# Substitutions in a nanobody against a Halobacteriales carboxymuconolactone decarboxylase family protein

The starting design was a nanobody that sat against a largely helical surface of its target, a carboxymuconolactone decarboxylase family protein from Halobacteriales, mainly through CDR3 and CDR1. All structures and outcomes here were computed, by predicting each complex and assessing its interface, rather than measured.

Target sequence: MARVPYLDGDDVPEEYGAVFERSRSGATHLFGALANDPPVLDAFVSFARVLWAECGLDEAERELVVLTVARQTHADYEWHQHVPLALDAGLSEADIRLVREGRYDDLDPRREALAGYAAAVSAATVDDALYRALAERVDDRTVVGVTMLAATYTGLARFLDALAIGPEESFVGWGLDRLGGDDDPADDPAPGDIPK

Starting nanobody: QVQLVESGGGMVQPGGSLRLSCAASGFNIWYSVVSWVRRAPGKGPEWVSSIKGDGGKTSYADSVEGRFTISRDNAKNTLYLQMNSLKPEDTALYYCARLKDDEWFERIYWGQGTQVTVSS

Predicted structure:
Amino acid sequence: MARVPYLDGDDVPEEYGAVFERSRSGATHLFGALANDPPVLDAFVSFARVLWAECGLDEAERELVVLTVARQTHADYEWHQHVPLALDAGLSEADIRLVREGRYDDLDPRREALAGYAAAVSAATVDDALYRALAERVDDRTVVGVTMLAATYTGLARFLDALAIGPEESFVGWGLDRLGGDDDPADDPAPGDIPK
Amino acid sequence: QVQLVESGGGMVQPGGSLRLSCAASGFNIWYSVVSWVRRAPGKGPEWVSSIKGDGGKTSYADSVEGRFTISRDNAKNTLYLQMNSLKPEDTALYYCARLKDDEWFERIYWGQGTQVTVSS
């Protein structure tokens, strides 16, 4: 049971409503909880958008880092949200299973370096060997980006845990439950809503 | 890097057929919402068809239903549009599009488009 209500765009001052208009999947529990402090929601989403776009990782690599942090922090909410996003981004089911099991040394060398480093950021156990393995493969901008991404999602895991924020009853995009094949896809929004 | 590369456009007479292809890289079309969108001269974009990643559910604009078929080859990471019974009104630049609706924002990735011209 969440410790704060999940709010939506109708519940916030008009000047903060734009953040709710940027996702066609509707508001998540994370956004709903953050909306109890609308200026913080707005600033955090703006920061997260920049971090996501500019961290120096491709889509699959970003999702690998996020899933690794979710596993490291036992953040079921972020794990549930990001498995389907990772599959869409091209991360394989095999690699997602390796992350779930903490078997980072069975990933290809670049993904091993990213996951091992991200897990250590989350645990506050980064050492010179983990740093060097990453720095051999990416530039300083990307080292900073990976570090900040992992640290930010560790903080989100703490936020979700502290406020008892659980997964949505139905995923506002893709969910693993729906990849199992039993959900009725007829309830998806009509593709005629693709903008432009 | 996400890329979408369309091909298969050309000139065709009314009643003819064409098959468009969209080679995708940087993401997995099996798990994505991928679509065809067209832009006729002097008009804004018009959604044509989509295929949804989980389960492969397809949908079509009323103007093309029964004539066009969207499909994909997951092994080749390629989207197709089979266009039959073509009409002059189908003349447009056809784009392949990927809708990414992630945690922080919605984003659409576009290819460069392939021209379809239906005229006698």
């Amino acid at each position: 049971m969440a410790r704060v209500p999940y709010l939506d765009g109708d519940d916030v001052p008009e000047e903060y409503g734009a953040v709710f208009e940027r996702s066609r999947s509707g508001a998540t529990h994370l956004f709903g909880a953050l909306a109890n402090d609308p200026p913080v929601l707005d600033a955090f989403v703006s920061f997260a958008r920049v971090l996501w776009a500019e961290c120096g990782l491709d889509e699959a690599e970003r999702e690998l880092v996020v899933l690794t942090v979710a596993r490291q922090t036992h953040a079921d909410y972020e794990w549930h949200q990001h498995v389907p996003l990772a599959l869409d981004a091209g991360l394989s089911e095999a690699d997602i299973r390796l992350v779930r099991e903490g078997r980072y040394d069975d990933l290809d060398p670049r993904r091993e370096a990213l996951a091992g480093y991200a897990a250590a950021v989350s645990a506050a156990t980064v050492d010179d060997a983990l740093y060097r393995a990453l720095a051999e493969r990416v530039d300083d901008r990307t080292v900073v980006g990976v570090t900040m991404l992992a640290a930010t999602y560790t903080g989100l895991a703490r936020f979700l845990d502290a406020l008892a924020i659980g997964p949505e009853e139905s995923f506002v995009g893709w969910g693993l439950d729906r990849l199992g094949g039993d959900d009725d896809p007829a309830d998806d929004p009509a593709p005629g809503d693709i903008p432009k | 890097q996400v890329q979408l590369v369309e091909s298969g456009g050309g000139m065709v007479q009314p009643g003819g057929s064409l098959r468009l292809s969209c080679a995708a890289s940087g993401f997995n079309i099996w798990y994505s919402v991928v679509s065809w969108v067209r832009r006729a001269p002097g008009k804004g974009p018009e959604w044509v068809s989509s295929i949804k990643g989980d389960g492969g559910k397809t949908s079509y604009a009323d103007s093309v239903e029964g004539r066009f078929t969207i499909s994909r080859d997951n092994a080749k990471n390629t989207l197709y549009l089979q266009m039959n019974s073509l009409k002059p009104e189908d003349t447009a630049l056809y784009y392949c599009a990927r809708l990414k609706d992630d945690e922080w924002f919605e984003r659409i990735y576009w290819g460069q488009g392939t021209q379809v011209t239906v005229s006698s």

Numbering runs sequentially along each chain, with no antibody scheme. In CDR3, the binder's W104 lay among the target's F31, F44, V45, A48, W52, Y153 and L156, while the binder's R98 and K100 faced an acidic patch around target E59 and D88. CDR1 lay alongside target L87, D88 and E93. Each variant was made from, and compared with, the best design so far, called the baseline.

## S32→Y and D102→M

The binder's S32, in CDR1, hydrogen-bonded to target D88, and its D102, in CDR3, hydrogen-bonded to target W52 and rested against L85. With tyrosine and methionine in their places, the variant underperformed badly in silico and could not be placed reliably on the target. Tyrosine may have been too bulky for the serine's site, and methionine lacks aspartate's carboxylate; either could have been responsible.

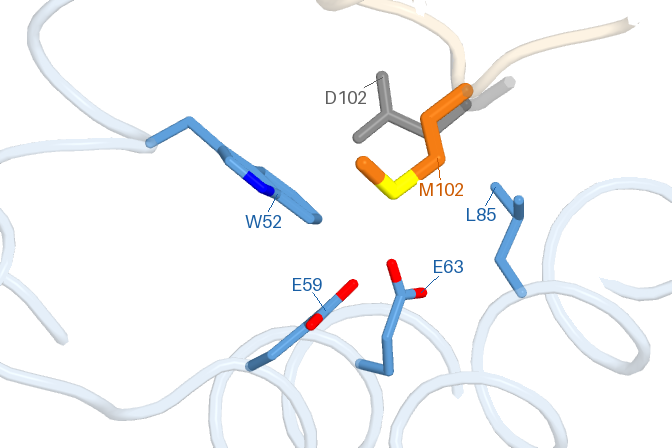
Binder D102→M, with the old side chain in gray, the new one in orange, and target W52, E59, E63 and L85 in blue. The close-ups each come from a single predicted structure, whose polar contacts are dashed; the text counts only contacts that most of the models share.

## K52→S and D102→N

Serine replaced the binder's K52, a CDR2 residue that only grazed target D188, and asparagine replaced D102 beside target W52 and L85. This pair fell far below the baseline in silico, with no dependable binding mode. Asparagine keeps aspartate's shape, so the charge at 102 may have mattered, but the lysine's removal confounded that reading.

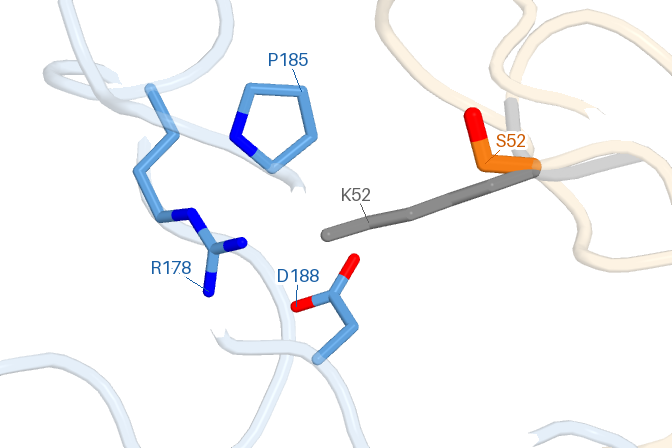
Binder K52→S, overlaid on the baseline pose, with target R178, P185 and D188.

## K52→R and K100→R

Two binder lysines became arginines: K52, at the fringe of target D188, and K100 in CDR3, which formed a salt bridge with target D88. The variant outperformed the starting design in silico and became the baseline.

In a shifted pose, R100 bridged to both E63 and D88 of the target, lay against E59 and L85, and hydrogen-bonded to the L85 backbone. Binder W104 also reached target L30. Arginine's broad guanidinium can engage several acceptors at once, which probably suited this acidic patch, although the substitutions were not separated. The gain came despite like charges approaching: binder R52 near target K196, and binder D102 near target E63.

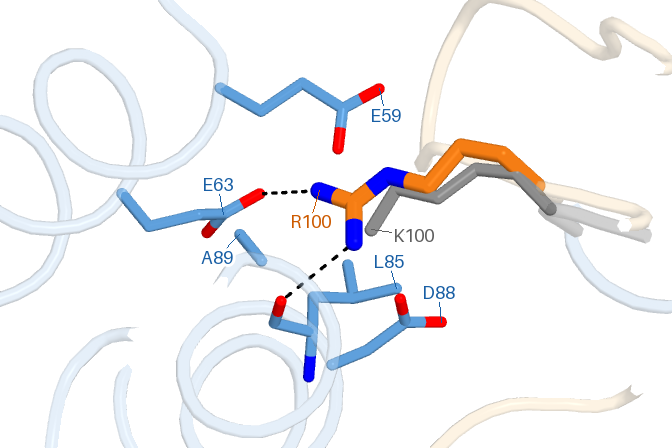
Binder K100→R among target E59, E63, L85, D88 and A89.

## E103→L and W104→L

Leucine replaced both of these CDR3 residues. E103 had hydrogen-bonded to target H82 and Y153, close to the like-charged E78, while W104 had filled the target pocket lined by F31, F44, V45 and W52 and hydrogen-bonded to Y153. The result was a large drop in silico and no trustworthy pose. Leucine can neither make those hydrogen bonds nor fill an indole's volume, so hydrophobicity alone was apparently insufficient.

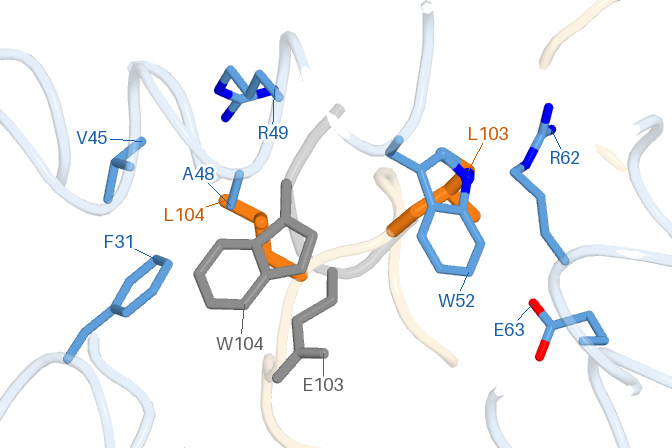
Binder W104→L and E103→L with target F31, V45, A48, R49 and W52.

## N28→I and R100→P

Isoleucine replaced N28 in CDR1, whose backbone hydrogen-bonded to that of target D88, and proline replaced the binder's R100 at the acidic patch. In silico the variant underperformed by a wide margin, and its placement was uncertain. Proline removes the charge and constrains the backbone, making it the likelier cause, though the isoleucine could have contributed.

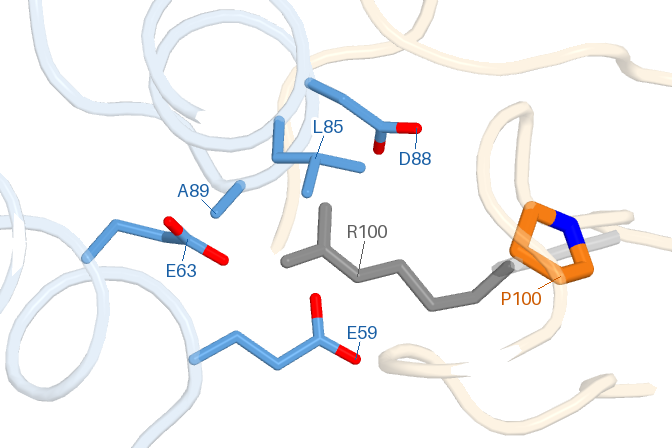
Binder R100→P, superimposed on the baseline pose, with target E59, E63, L85 and D88.

## K57→R and Y109→I

K57 in CDR2, which had no consistent target contact, became arginine, and Y109 in CDR3, hydrogen-bonded to target E59, became isoleucine. The baseline far outperformed this variant in silico. No convincing complex emerged; I would suspect the missing tyrosine hydroxyl before the conservative change at 57.

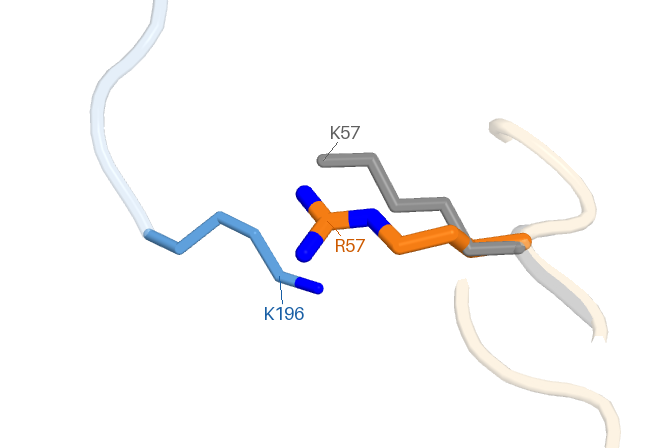
Binder K57→R, laid over the baseline pose, with target K196.

## I29→V and K57→T

Valine replaced I29 in CDR1 and threonine replaced K57 in CDR2, neither of which had steadily touched the target. Together they outperformed the baseline in silico, and both were carried forward. The new side chains made no lasting contact either, but the pose moved: binder R100 gained a salt bridge to target E59, and binder W104 lost its packing against target L30. The benefit was presumably indirect, perhaps through how the loops were seated.

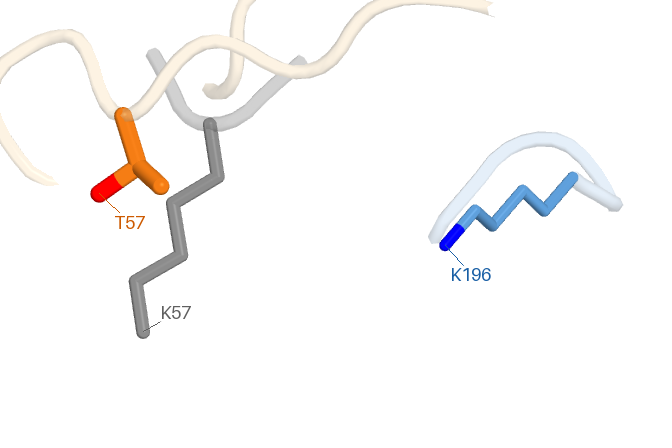
Binder K57→T shown with target K196.

## F27→Y

This substitution added a hydroxyl to F27, a CDR1 residue that brushed target D88, A89 and G90. The variant underperformed severely in silico. Y27 still skimmed target D88 and A89, while binder R100 lost its packing against target L85 and binder D101 gained a hydrogen bond to the target's R24 backbone. These modest changes did not explain so large a loss.

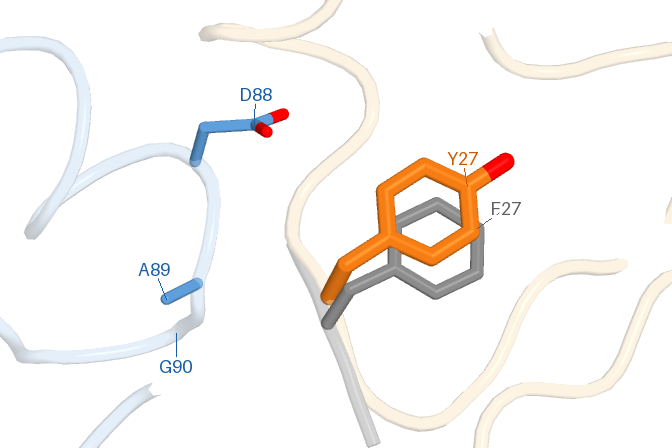
Binder F27→Y beside target D88, A89 and G90.

## R52→Y

The binder's R52, which in this baseline formed a salt bridge with target D193, was changed to tyrosine. That underperformed in silico. Y52 found no steady partner, although binder D101 picked up a hydrogen bond to the backbone of target R24. The simplest reading was that a neutral ring could not replace the charge pairing with the target's acidic tail.

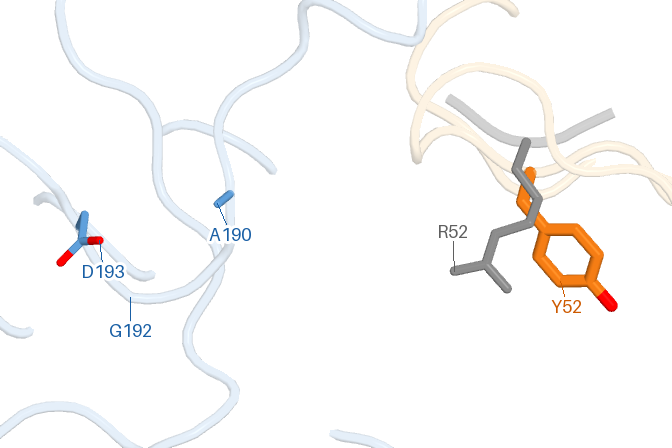
Binder R52→Y with target A190, G192 and D193.

## V34→W and F105→L

V34 in CDR1, without a regular target contact, became tryptophan, and F105 in CDR3, which lay against target R49, W52 and A53, became leucine. The pair underperformed heavily in silico and gave no reliable pose. Position 34 usually points into a nanobody's core, where tryptophan might disturb the fold, but this variant could not separate that from the loss of the phenyl ring.

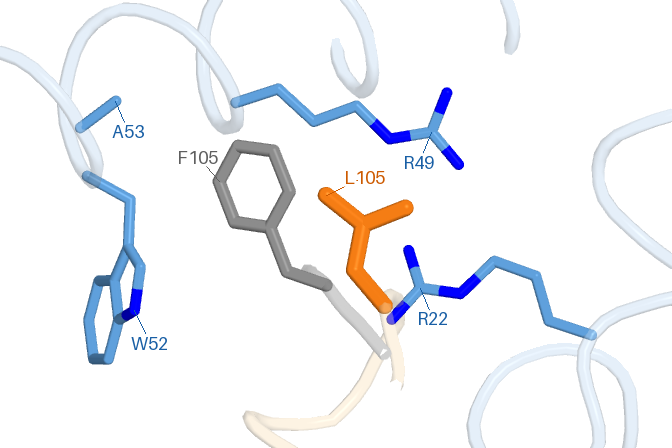
Binder F105→L, overlaid on the baseline pose, with target R22, R49, W52 and A53.

## N28→D and V33→L

In CDR1, aspartate replaced N28, the backbone partner of target D88, and leucine replaced V33, which had no stable contact. In silico, the variant underperformed the baseline.

The pose shifted, D28 lost the backbone hydrogen bond, and L33 only grazed target I194 and P195. Binder W47 gained packing against target P195 and binder R98 bonded to the target's D88 backbone, while binder R100 stopped packing against target L85. Repulsion between the new aspartate and target D88 was a plausible contributor.

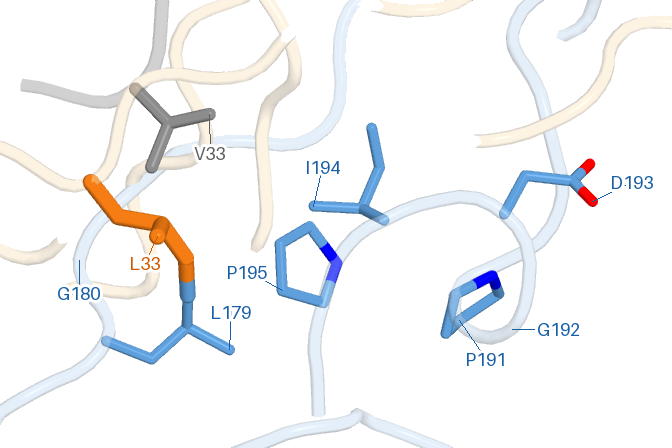
Binder V33→L with target P191, G192, D193, I194 and P195.

## Y31→H

The binder's Y31, in CDR1, leaned on target L87 and hydrogen-bonded to E93. Histidine here underperformed sharply in silico. In an altered pose, H31 lay against target L87 and D88 but made no bond to E93, and binder R100 lost its packing with target L85. The shorter ring probably could not span the distance that the tyrosine hydroxyl had covered.

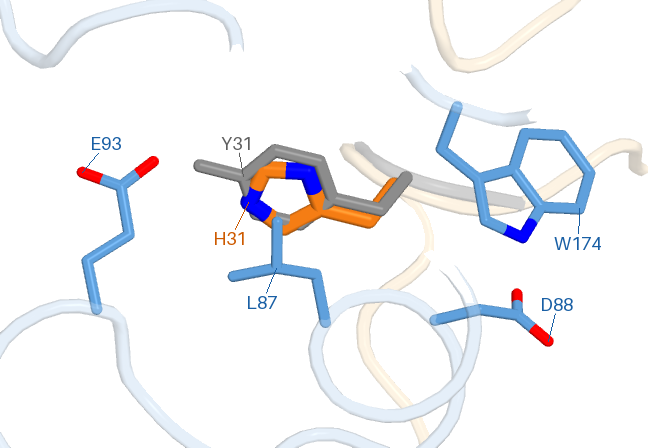
Binder Y31→H with target L87, D88, E93 and W174.

## D101→W and W104→R

Within CDR3, tryptophan replaced D101, which hydrogen-bonded to target S23, and arginine replaced the pocket-filling W104. The variant fell far short of the baseline in silico, and its position on the target was unresolved. Burying a charge among aromatic and aliphatic side chains would be costly, and a bulky residue at 101 may also have crowded the target loop around S23.

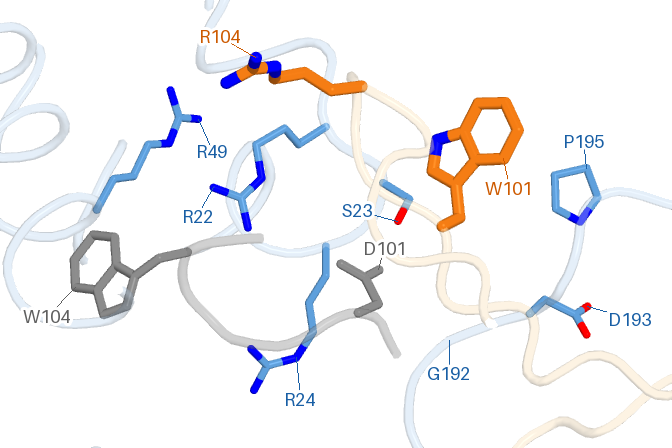
Binder W104→R and D101→W, superimposed on the baseline pose, with target R22, S23, R24, R49 and D193.

## V33→N

The binder's V33, in CDR1 and lacking any steady target partner, was exchanged for polar asparagine. This outperformed the baseline in silico and was kept. N33 had no persistent contact either, but binder D102 gained packing against target L85. The gain belonged to this substitution alone, yet the contacts offered little explanation; a subtle effect on neighbouring CDR3 was one possibility.

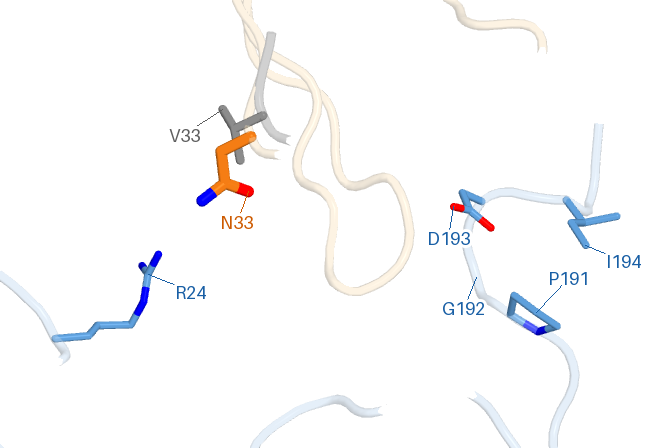
Binder V33→N with target R24, P191, G192, D193 and I194.

## F105→Q

Glutamine replaced the binder's F105, whose ring covered target R49, W52 and A53 and whose backbone hydrogen-bonded to target R22. The variant roughly matched the baseline in silico, so phenylalanine stayed. Q105 kept the backbone bond and lost the packing, while binder W104 gained packing against target Y153. The ring thus seemed dispensable, or its loss was offset, which cast more suspicion on V34→W in the earlier pair.

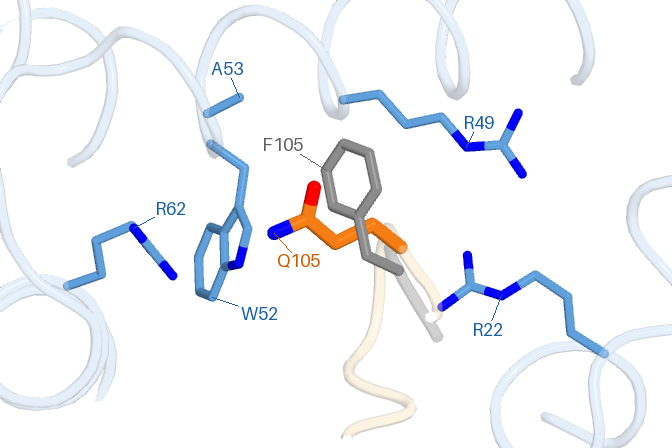
Binder F105→Q beside target R22, R49, W52, A53 and R62.

## Y31→F and S32→D

In CDR1, Y31 packed against target L87 and E93 and hydrogen-bonded to the latter, while S32 hydrogen-bonded to target D88. Substituting phenylalanine and aspartate produced a variant that greatly underperformed in silico, with no credible binding mode. Both hydroxyl donors were gone, and a carboxylate would now have faced target D88; either change could have unseated the loop.

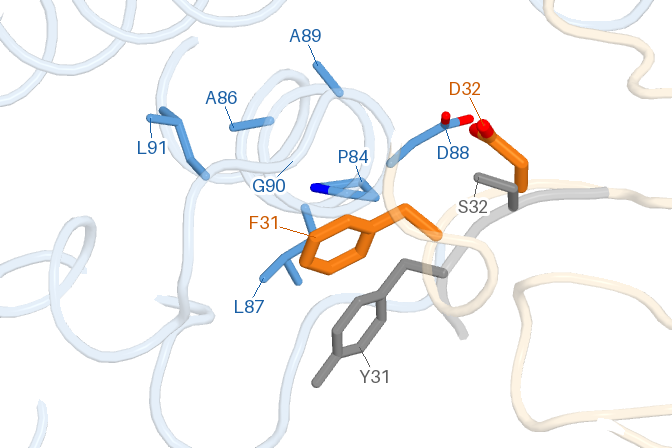
Binder Y31→F and S32→D, laid over the baseline pose, with target L87, D88, A89 and G90.

## R100→V

Valine replaced the binder's R100, which formed salt bridges with target E59, E63 and D88 and hydrogen-bonded to the L85 backbone. In silico performance dropped steeply. V100 made only glancing contact with target D88, presumably because a short, apolar side chain could neither reach across the acidic patch nor complement its charge. This single substitution isolated the arginine's importance.

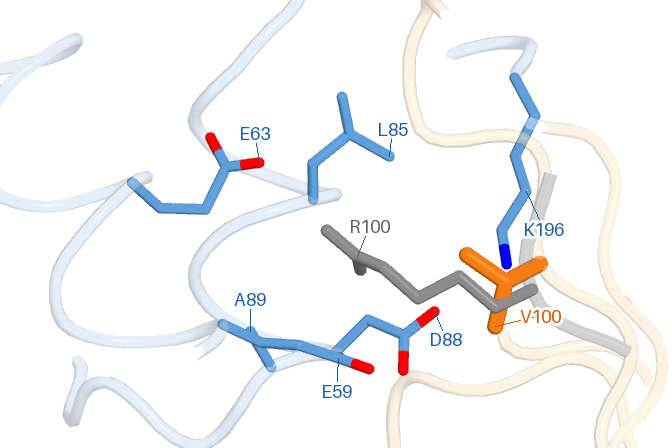
Binder R100→V among target E59, E63, L85, D88 and A89.

## R98→I and Y109→I

Isoleucines replaced two CDR3 residues: R98, salt-bridged to target E59 and D88, and Y109, hydrogen-bonded to target E59. The variant underperformed markedly in silico, a large loss that left no well-defined complex. Stripping polar partners from the acidic patch was the likely cause. Both variants containing Y109→I fared very poorly, but neither tested it alone.

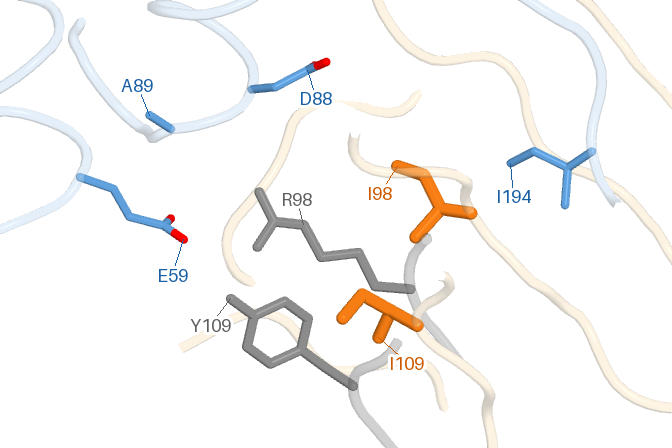
Binder R98→I and Y109→I with target E59, D88, A89 and I194.

## The design with I29→V, V33→N, K52→R, K57→T and K100→R

The best design overall was the baseline established by V33→N, carrying these five substitutions. It far outperformed the starting design in silico, and its interface was predicted with confidence.

Final nanobody: QVQLVESGGGMVQPGGSLRLSCAASGFNVWYSNVSWVRRAPGKGPEWVSSIRGDGGTTSYADSVEGRFTISRDNAKNTLYLQMNSLKPEDTALYYCARLRDDEWFERIYWGQGTQVTVSS

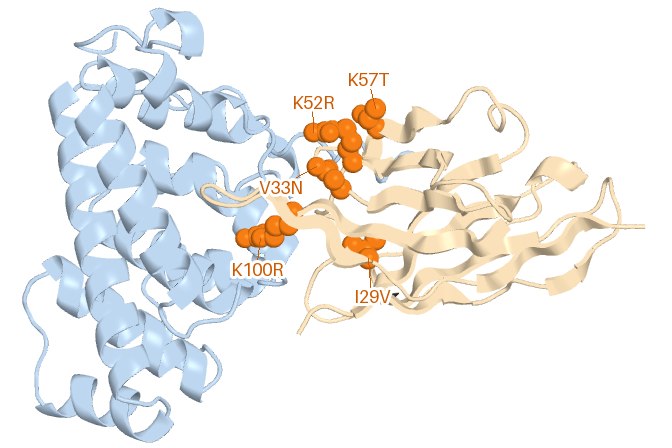
The whole final complex, with the target in pale blue, the binder in pale orange and the side chains that differ from the start as orange spheres.

## What the predictions favored

The predictions favored positive charge and hydrogen-bond donors facing the target's E59, E63 and D88. The evidence was clearest for arginine at binder position 100, with R98, S32 and Y109 completing the network. They also favored tyrosine at binder position 31, long enough to reach target E93, along with phenylalanine over tyrosine at 27 and arginine over tyrosine at 52.

The other anchor appeared to be the binder's W104, a large aromatic in the target's hydrophobic pocket that also hydrogen-bonded to Y153. Before it came the binder's acidic D101, D102 and E103, engaging target R22, S23, W52, H82 and Y153. These binder positions were only changed in double substitutions, so their individual weights remained uncertain.

Room for change lay at binder position 105, which tolerated glutamine, and away from direct contact, where N33 and the V29 and T57 pair helped. The predictions argued against apolar residues facing the acidic patch and, more tentatively, against a smaller or charged residue at 104, added negative charge in CDR1 near target D88, and extra bulk at binder positions 32 and 34.